# Side-chain recognition in a nanobody against MarR

The target is the multiple antibiotic resistance protein MarR.

Target sequence: MTVAHHHLSNLQASDSDSTAANSTAAHSTDHALNHVIIEFYEKLSSWEHAIVRDKGFSLSQVHTIELLGVHGAMRMKELADKIGVTTGTLTVQIDKMVEAQWVVRRPHETDRRSILVELTDKGQTLFLEHDALHLQLTTDLTAKMSCEERVVLVNLLSRMNNEF

Starting nanobody, numbered sequentially rather than by an antibody scheme: QWQLVESGGGLVQAGGSLRLSCTASGFTNPIIQFGWYRQTAGNEREWVALITNDGRAGYADSVKGRFTISRDNAKNTVYLQMNSLKPEDTAVYYCTAVERNRKDFSATRYWGQGTPVTVSS

Predicted starting complex, target first:
Amino acid sequence: MTVAHHHLSNLQASDSDSTAANSTAAHSTDHALNHVIIEFYEKLSSWEHAIVRDKGFSLSQVHTIELLGVHGAMRMKELADKIGVTTGTLTVQIDKMVEAQWVVRRPHETDRRSILVELTDKGQTLFLEHDALHLQLTTDLTAKMSCEERVVLVNLLSRMNNEF
Amino acid sequence: QWQLVESGGGLVQAGGSLRLSCTASGFTNPIIQFGWYRQTAGNEREWVALITNDGRAGYADSVKGRFTISRDNAKNTVYLQMNSLKPEDTAVYYCTAVERNRKDFSATRYWGQGTPVTVSS
Repeated sequence: MTVAHHHLSNLQASDSDSTAANSTAAHSTDHALNHVIIEFYEKLSSWEHAIVRDKGFSLSQVHTIELLGVHGAMRMKELADKIGVTTGTLTVQIDKMVEAQWVVRRPHETDRRSILVELTDKGQTLFLEHDALHLQLTTDLTAKMSCEERVVLVNLLSRMNNEF
Repeated sequence: QWQLVESGGGLVQAGGSLRLSCTASGFTNPIIQFGWYRQTAGNEREWVALITNDGRAGYADSVKGRFTISRDNAKNTVYLQMNSLKPEDTAVYYCTAVERNRKDFSATRYWGQGTPVTVSS
């Protein structure tokens, strides 16, 4: 989705040039940053849809595979929370993934009433293939950045992610 | 033209070790993943191990702790160290590589010709 944002830079012309200039500069940077973030998200989302199209996945199923690959076996509640859906919604998705042999449910090691979701070998190959594509995209997108710029980028994006 | 050339297969006693290697040449785009699959007669190819270009590896449950995948980027070569071999490991082992598609950042998987491994009891 490409969105043309209305300018929200209708800053009041206030009584102090230095105060107004600082406030205007901060708002201009905020608008530019917001636009760049939205555009980047839209491009990344479009790329993700394109790469899963041929594999018979939904994007939601791929994100579930990614979470299980990164974190290992997870309780249904934990997984639902990380995805941002109800456990009922997740149950429907997991049922389809079990049928496709990408995941299994198994009892928790210490709480046998808790159920863990875990990748099968098939699910693990899907995770590793998808992860490799993501890593290569990241490498390609940052190829013209210096090592120092990449370190700064990691730090800044990490700080933003921590504000969620 | 691209090539994936496997070597290191052969006959070994149960409990023994083999090291497979596979050298990639003729690819014009980055290889983002190397790996090994294996196949027994009458069955589908089975995943054994995969390694990404940053060195992270994954293994099938049946080989964890016994097999180790590694790569040498300078030689464009992937290795599979197979220890504590069992008769059930008898198969044709196929090298695989994933090359990035320049147009859409997707990828194509390529396969070697296979190298036989026989583990006698």

All structures and binding outcomes here are computed predictions, and none comes from an assay.

## R100V

The R100V substitution in CDR3 enhances predicted affinity for the target. The binder's Arg100 lies against MarR's Gln136 and forms a salt bridge with its Asp140. Valine gives up these contacts and only grazes target Leu133, while binder Pro30 comes to rest on Gln136. A salt bridge is evidently no guarantee of net benefit, perhaps because the long, charged side chain is costly to accommodate here. This mutant becomes the baseline.

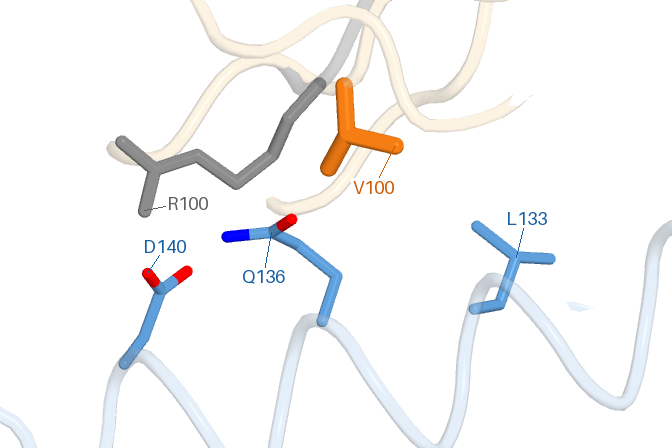
R100V beside target Leu133, Gln136 and Asp140, with the old side chain in gray, the new one in orange and target residues in blue. Each close-up shows one of several predicted models, with close polar atoms joined by dashes; the discussion ignores those that don't recur across predictions.

## I32G

With I32G, predicted binding goes down sharply. In the baseline, Ile32 of CDR1 nestles against target Ala132, Leu133 and Gln136. The mutant has no reliably modelled pose, so its contacts are unknown. Glycine probably leaves this helical surface uncovered and may also loosen the loop. Isoleucine stays.

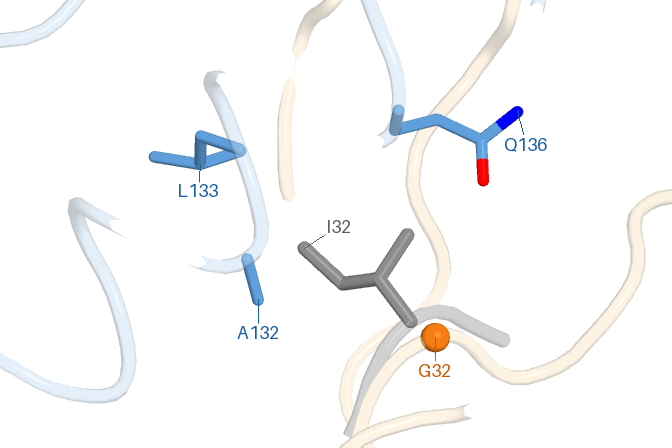
I32G laid onto the baseline pose, with target Ala132, Leu133 and Gln136.

## D54I

For the D54I mutant, we'd expect binding on par with the baseline's. Aspartate and isoleucine at this CDR2 position both lean on target Leu135, and binder Arg56 adds a contact with target Leu128. Offering the leucine a hydrophobic partner brings no apparent advantage, and the edit is not kept.

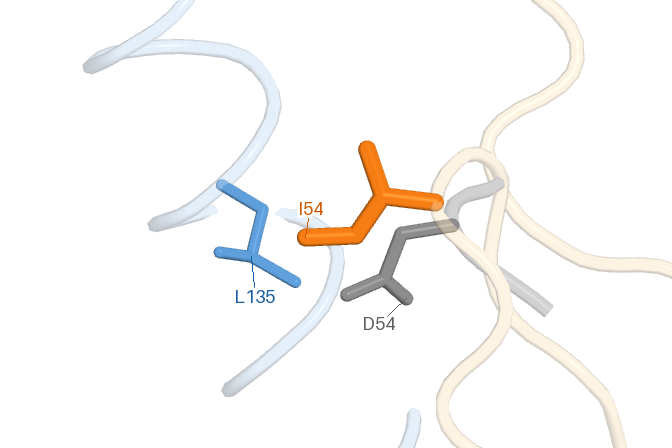
D54I beside target Leu135.

## L50P

Computationally, the binder carrying L50P binds much less favorably than the baseline. Leu50 of CDR2 covers target Thr125 and Leu128, and with proline no dependable complex emerges. Proline lacks both leucine's reach and a backbone amide hydrogen, so it may disturb the binder's strand as well as the nonpolar contact. Leucine is retained.

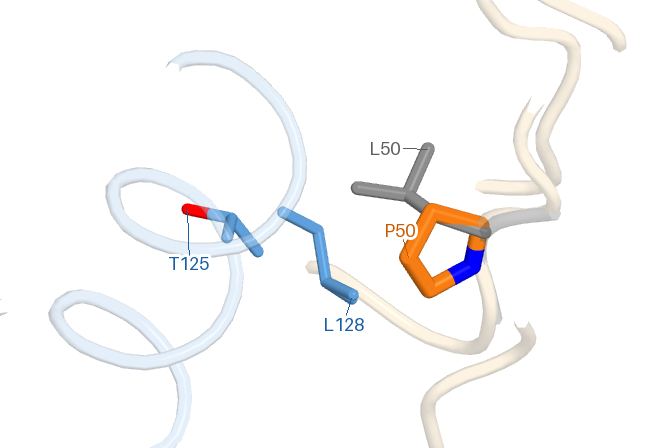
L50P laid onto the baseline pose, with target Thr125 and Leu128.

## Q33R

The Q33R substitution greatly reduces predicted affinity. Gln33 of CDR1 only brushes target Leu128 and Glu129 in the baseline, yet the mutant cannot be placed with confidence. Arginine might seem a natural partner for the glutamate, but there may be too little room for it. The light baseline contacts do not explain so large a loss. Glutamine stays.

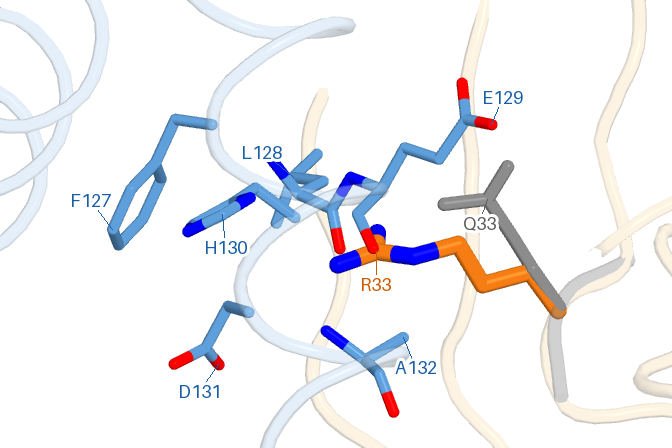
Q33R laid onto the baseline pose, with target residues Phe127 through Ala132.

## I32L/N53L

With I32L/N53L, computed binding drops steeply. In the baseline, Ile32 meets target Ala132, Leu133 and Gln136, while Asn53 of CDR2 just reaches Gln136. The mutant's pose is uncertain. Altered branching at position 32 or lost polarity at 53 could be responsible, but the effects cannot be separated. Neither edit is kept.

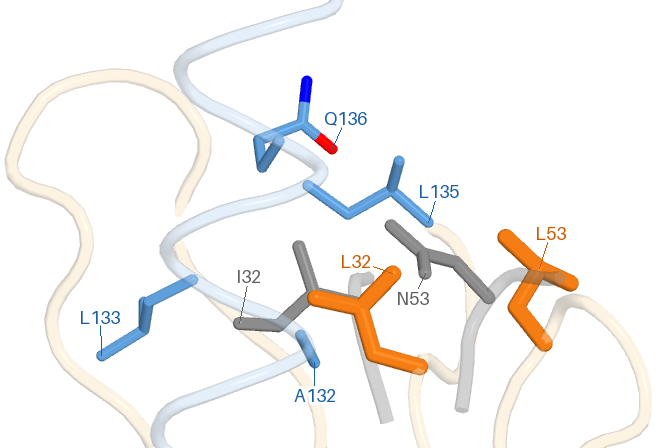
I32L/N53L with target Ala132, Leu133, Leu135 and Gln136.

## R56E/F105T

For the R56E/F105T mutant, we'd expect weaker binding than the baseline's. Binder Arg56 forms a salt bridge with target Asp131, whereas glutamate touches target Leu128 and brings a like charge close to that aspartate. In CDR3, Phe105 rests on target Trp47 and Leu137, but threonine reaches only the tryptophan. The salt bridge from binder Arg109 to target Glu129 also disappears. Repulsion and reduced nonpolar contact may both contribute, and the baseline stands.

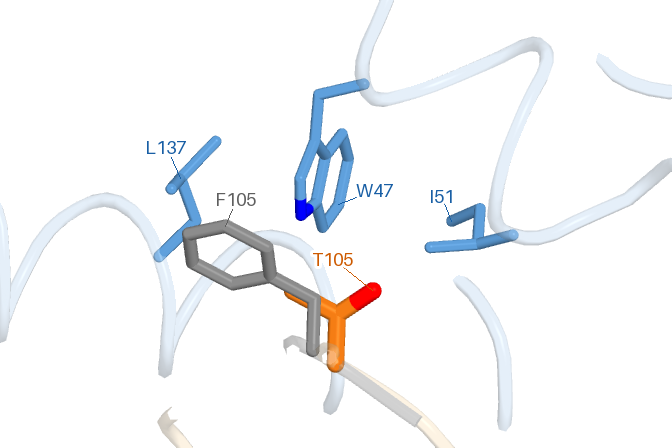
The F105T edit with target Trp47, Ile51 and Leu137.

## P30Y/R102Y

Computationally, the binder carrying P30Y/R102Y compares very unfavorably with the baseline. The edits remove the proline that sits on target Gln136 and the arginine that pairs with target Asp140. No trustworthy pose shows where the tyrosines go, so added bulk, altered loop shape and lost charge all remain possible causes. Both edits are dropped.

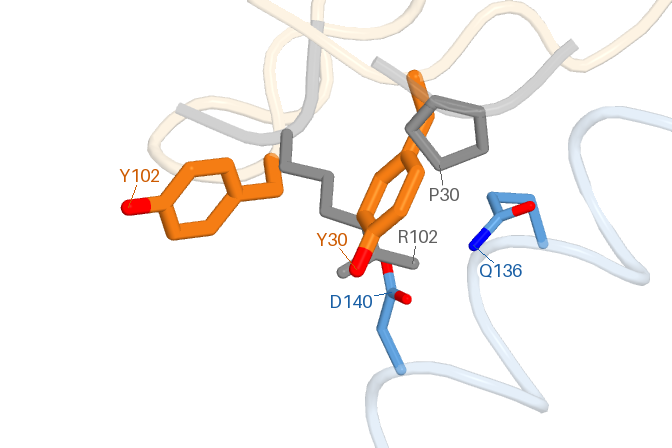
P30Y/R102Y with target Gln136 and Asp140.

## F105Y/A107L

The F105Y/A107L substitutions greatly enhance predicted affinity. Tyr105 preserves phenylalanine's contacts with target Trp47 and Leu137, extends to Leu133 and Gln136, and hydrogen-bonds to Asp140. Nearby in CDR3, Ala107 scarcely reaches target Leu133, whereas leucine settles against both Leu133 and Glu129.

Tyrosine appears well matched to a nonpolar patch with an acidic rim, and leucine plausibly fills space that alanine leaves open. The credit belongs to the pair, and both edits enter the baseline.

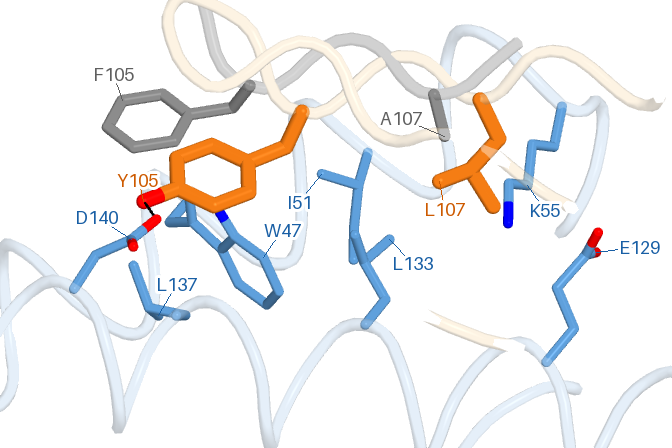
F105Y/A107L with target Trp47, Ile51, Lys55, Glu129, Leu133, Leu137 and Asp140.

## D54G

With D54G, predicted binding goes up. Glycine retains little of aspartate's contact with target Leu135, but its CDR2 neighbors gain: Thr52 now meets target Leu128, and Asn53 lies against target Ala132 and hydrogen-bonds to its backbone. Since isoleucine is neutral in the earlier baseline, removing the charge seems an insufficient explanation. More likely, glycine's small size or backbone freedom lets the loop sit closer to the helix. The edit is carried forward.

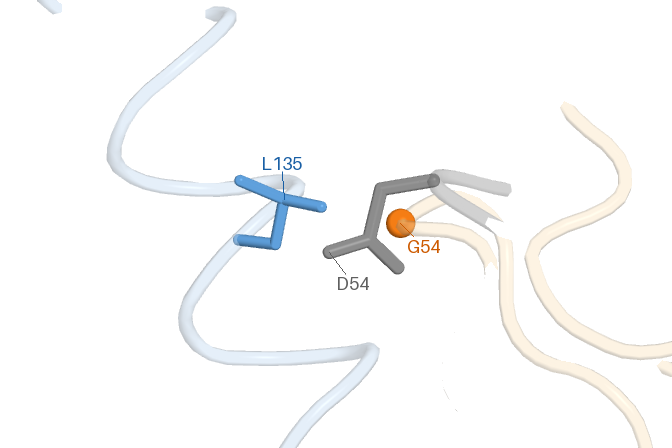
D54G beside target Leu135.

## F34M

For the F34M mutant, we'd expect binding to match the baseline's. Neither phenylalanine nor methionine at this CDR1 position makes lasting contact with MarR. The binder seems to tolerate the exchange of hydrophobic side chains, and the baseline keeps Phe34.

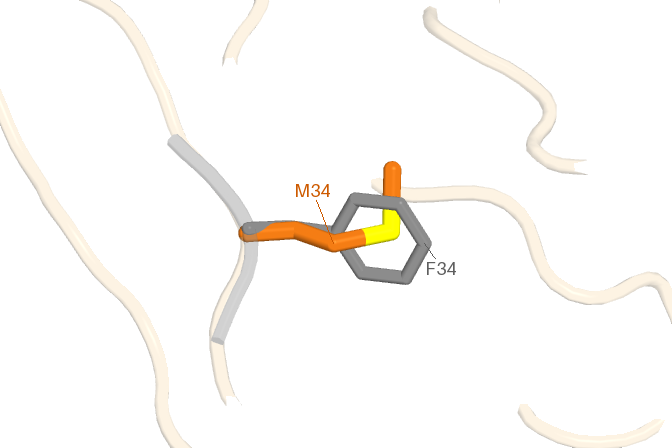
F34M, with no target residue close enough to be drawn.

## T52F/Y105V

Computationally, the binder carrying T52F/Y105V binds far less favorably than the baseline. Thr52 fits against target Leu128 and Ala132, while Tyr105 spans the patch from target Trp47 to Asp140. The mutant yields no convincing pose. Phenylalanine may crowd the helix, and valine can supply neither tyrosine's ring nor its hydrogen bond, but either edit could dominate. Neither is adopted.

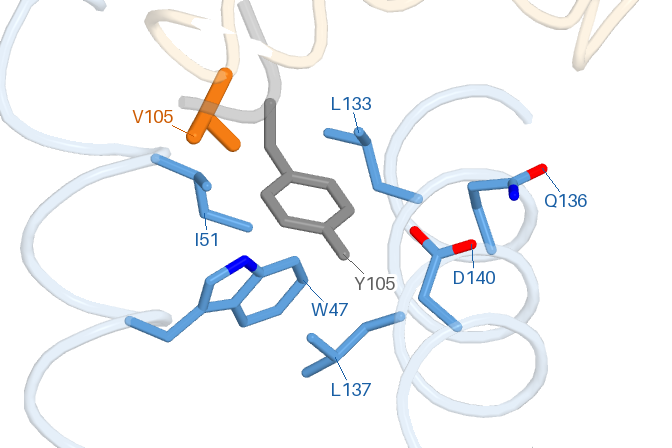
The Y105V edit laid onto the baseline pose, with target Trp47, Ile51, Leu133, Gln136, Leu137 and Asp140.

## Y105L

The Y105L substitution reduces predicted affinity. Leucine still meets target Trp47 and picks up Ile51, but it loses Leu133, Gln136, Leu137 and the hydrogen bond to Asp140. Binder Val100 shifts from target Gln136 to Leu133, and binder Asn53 gains a hydrogen bond to Gln136. This single edit suggests that hydrophobicity alone cannot replace tyrosine's reach and polar tip. Tyr105 stays.

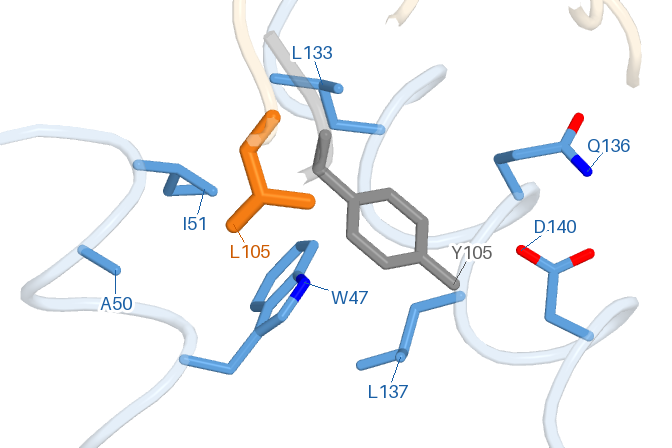
Y105L with target Trp47, Ala50, Ile51, Leu133, Gln136, Leu137 and Asp140.

## N53D/Y105T

With N53D/Y105T, modelled binding falls a long way. Asp53 loses asparagine's hydrogen bond to the backbone of target Ala132, perhaps because a carboxylate cannot act as a donor, and merely skims Leu135 and Gln136. Thr105 sustains none of tyrosine's contacts. Binder Thr52 and Arg102 also lose their close fit against target Leu128 and Asp140, respectively. Both loops appear to suffer, and the baseline is unchanged.

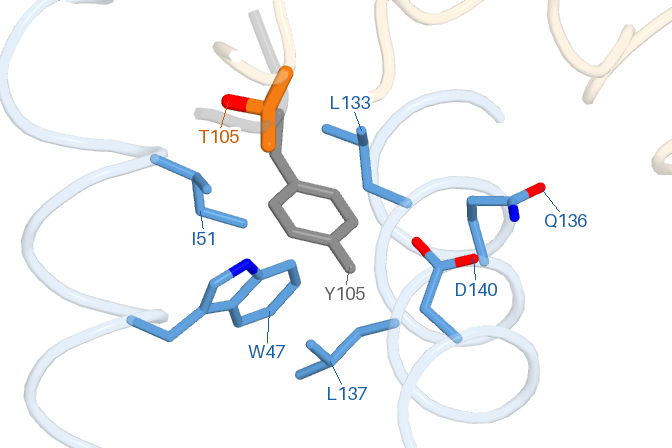
The Y105T edit with target Trp47, Ile51, Leu133, Gln136, Leu137 and Asp140.

## V100S

For the V100S mutant, we'd expect binding much like the baseline's. Val100 now rests on target Gln136, whereas serine makes only glancing contact with it and Leu133. Binder Asn53 gains a hydrogen bond to Gln136, while binder Arg102 fits less closely against target Asp140. Valine's own contact seems dispensable, but the edit offers no gain and is left out.

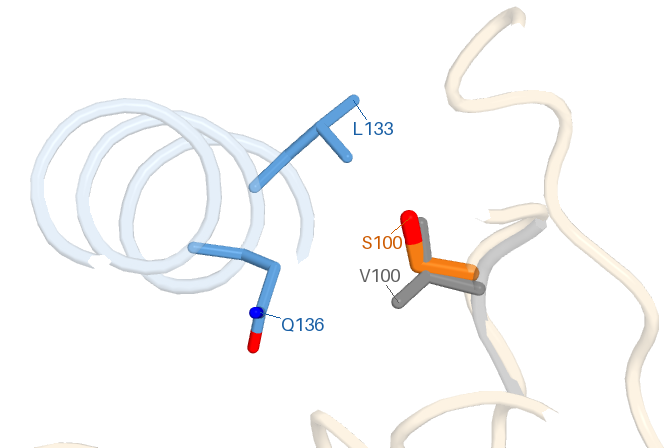
V100S with target Leu133 and Gln136.

## V100Y

Computationally, the binder carrying V100Y binds comparably to the baseline. Tyr100 keeps the contact with target Gln136, adds Leu133 and hydrogen-bonds to target Trp47. However, binder Tyr105 relinquishes Leu133 and Gln136, and binder Asn53 trades its contact with target Leu135 for a hydrogen bond to Gln136. The tyrosines may be competing for the same surface. Valine stays.

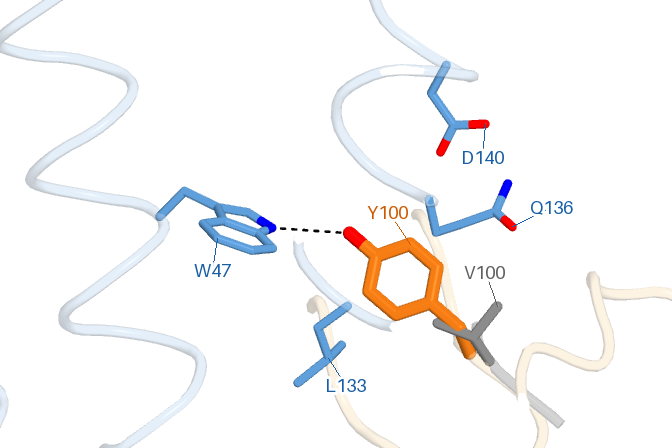
V100Y with target Trp47, Leu133, Gln136 and Asp140.

## G58Y

The G58Y substitution lowers predicted affinity. Gly58 of CDR2 hardly meets target Leu128, while tyrosine lies against both Gln124 and Leu128. The binder's framework Trp47 loses those same partners, and its Arg56 fits less closely against target Asp131, although its Arg109 gains a salt bridge to target Glu129. The new ring seems to displace a useful neighbor, and the edit is not kept.

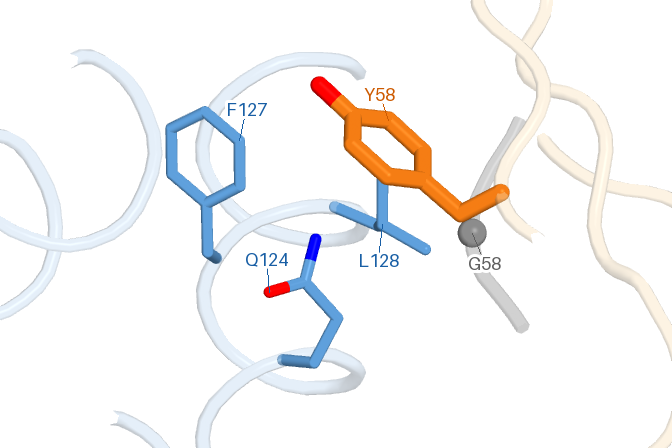
G58Y with target Gln124, Phe127 and Leu128.

## The design carrying D54G/R100V/F105Y/A107L

The best design of the series combines D54G/R100V/F105Y/A107L. Its predicted binding is far better than the starting nanobody's, and its interface is modelled with confidence.

Final sequence: QWQLVESGGGLVQAGGSLRLSCTASGFTNPIIQFGWYRQTAGNEREWVALITNGGRAGYADSVKGRFTISRDNAKNTVYLQMNSLKPEDTAVYYCTAVEVNRKDYSLTRYWGQGTPVTVSS

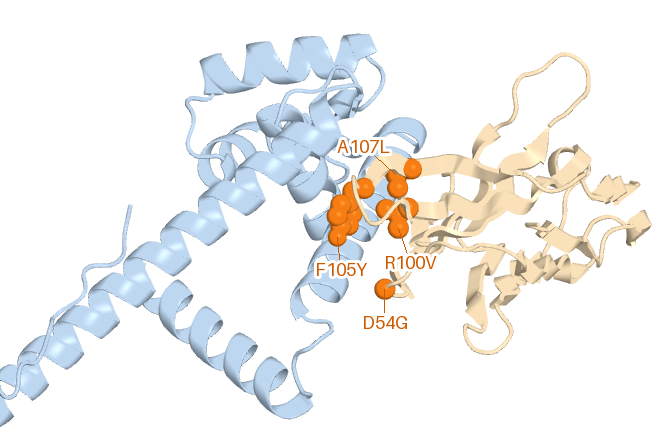
The whole final complex, with the target in pale blue, the binder in pale orange and side chains that differ from the start as orange spheres.

## What MarR wants from a binder

The predictions favor a binder that covers the target's helical face from Asp121 to Asp140. Binder Trp47, Leu50 and Thr52 gather around target Leu128, while the aliphatic Ile32 and Leu107 meet target Leu133. Tyrosine is the favored residue among those tried at binder position 105, joining nonpolar contact at target Trp47 and Leu137 to a hydrogen bond with Asp140.

Around this core, the favored design has Arg56 and Arg102 facing target Asp131 and Asp140, and Asn53 bonding to the helix backbone, although these positions are varied only in paired edits. Glycine is preferred at binder position 54. Position 100 accepts valine, serine or tyrosine about equally, with arginine less favored.

The predictions argue against glycine at binder position 32, arginine at 33, proline at 50, small or aliphatic residues at 105, and probably an acid facing target Asp131. They also give no reward for bulk that takes over a neighbor's contacts, which is neutral at position 100 and unfavorable at 58.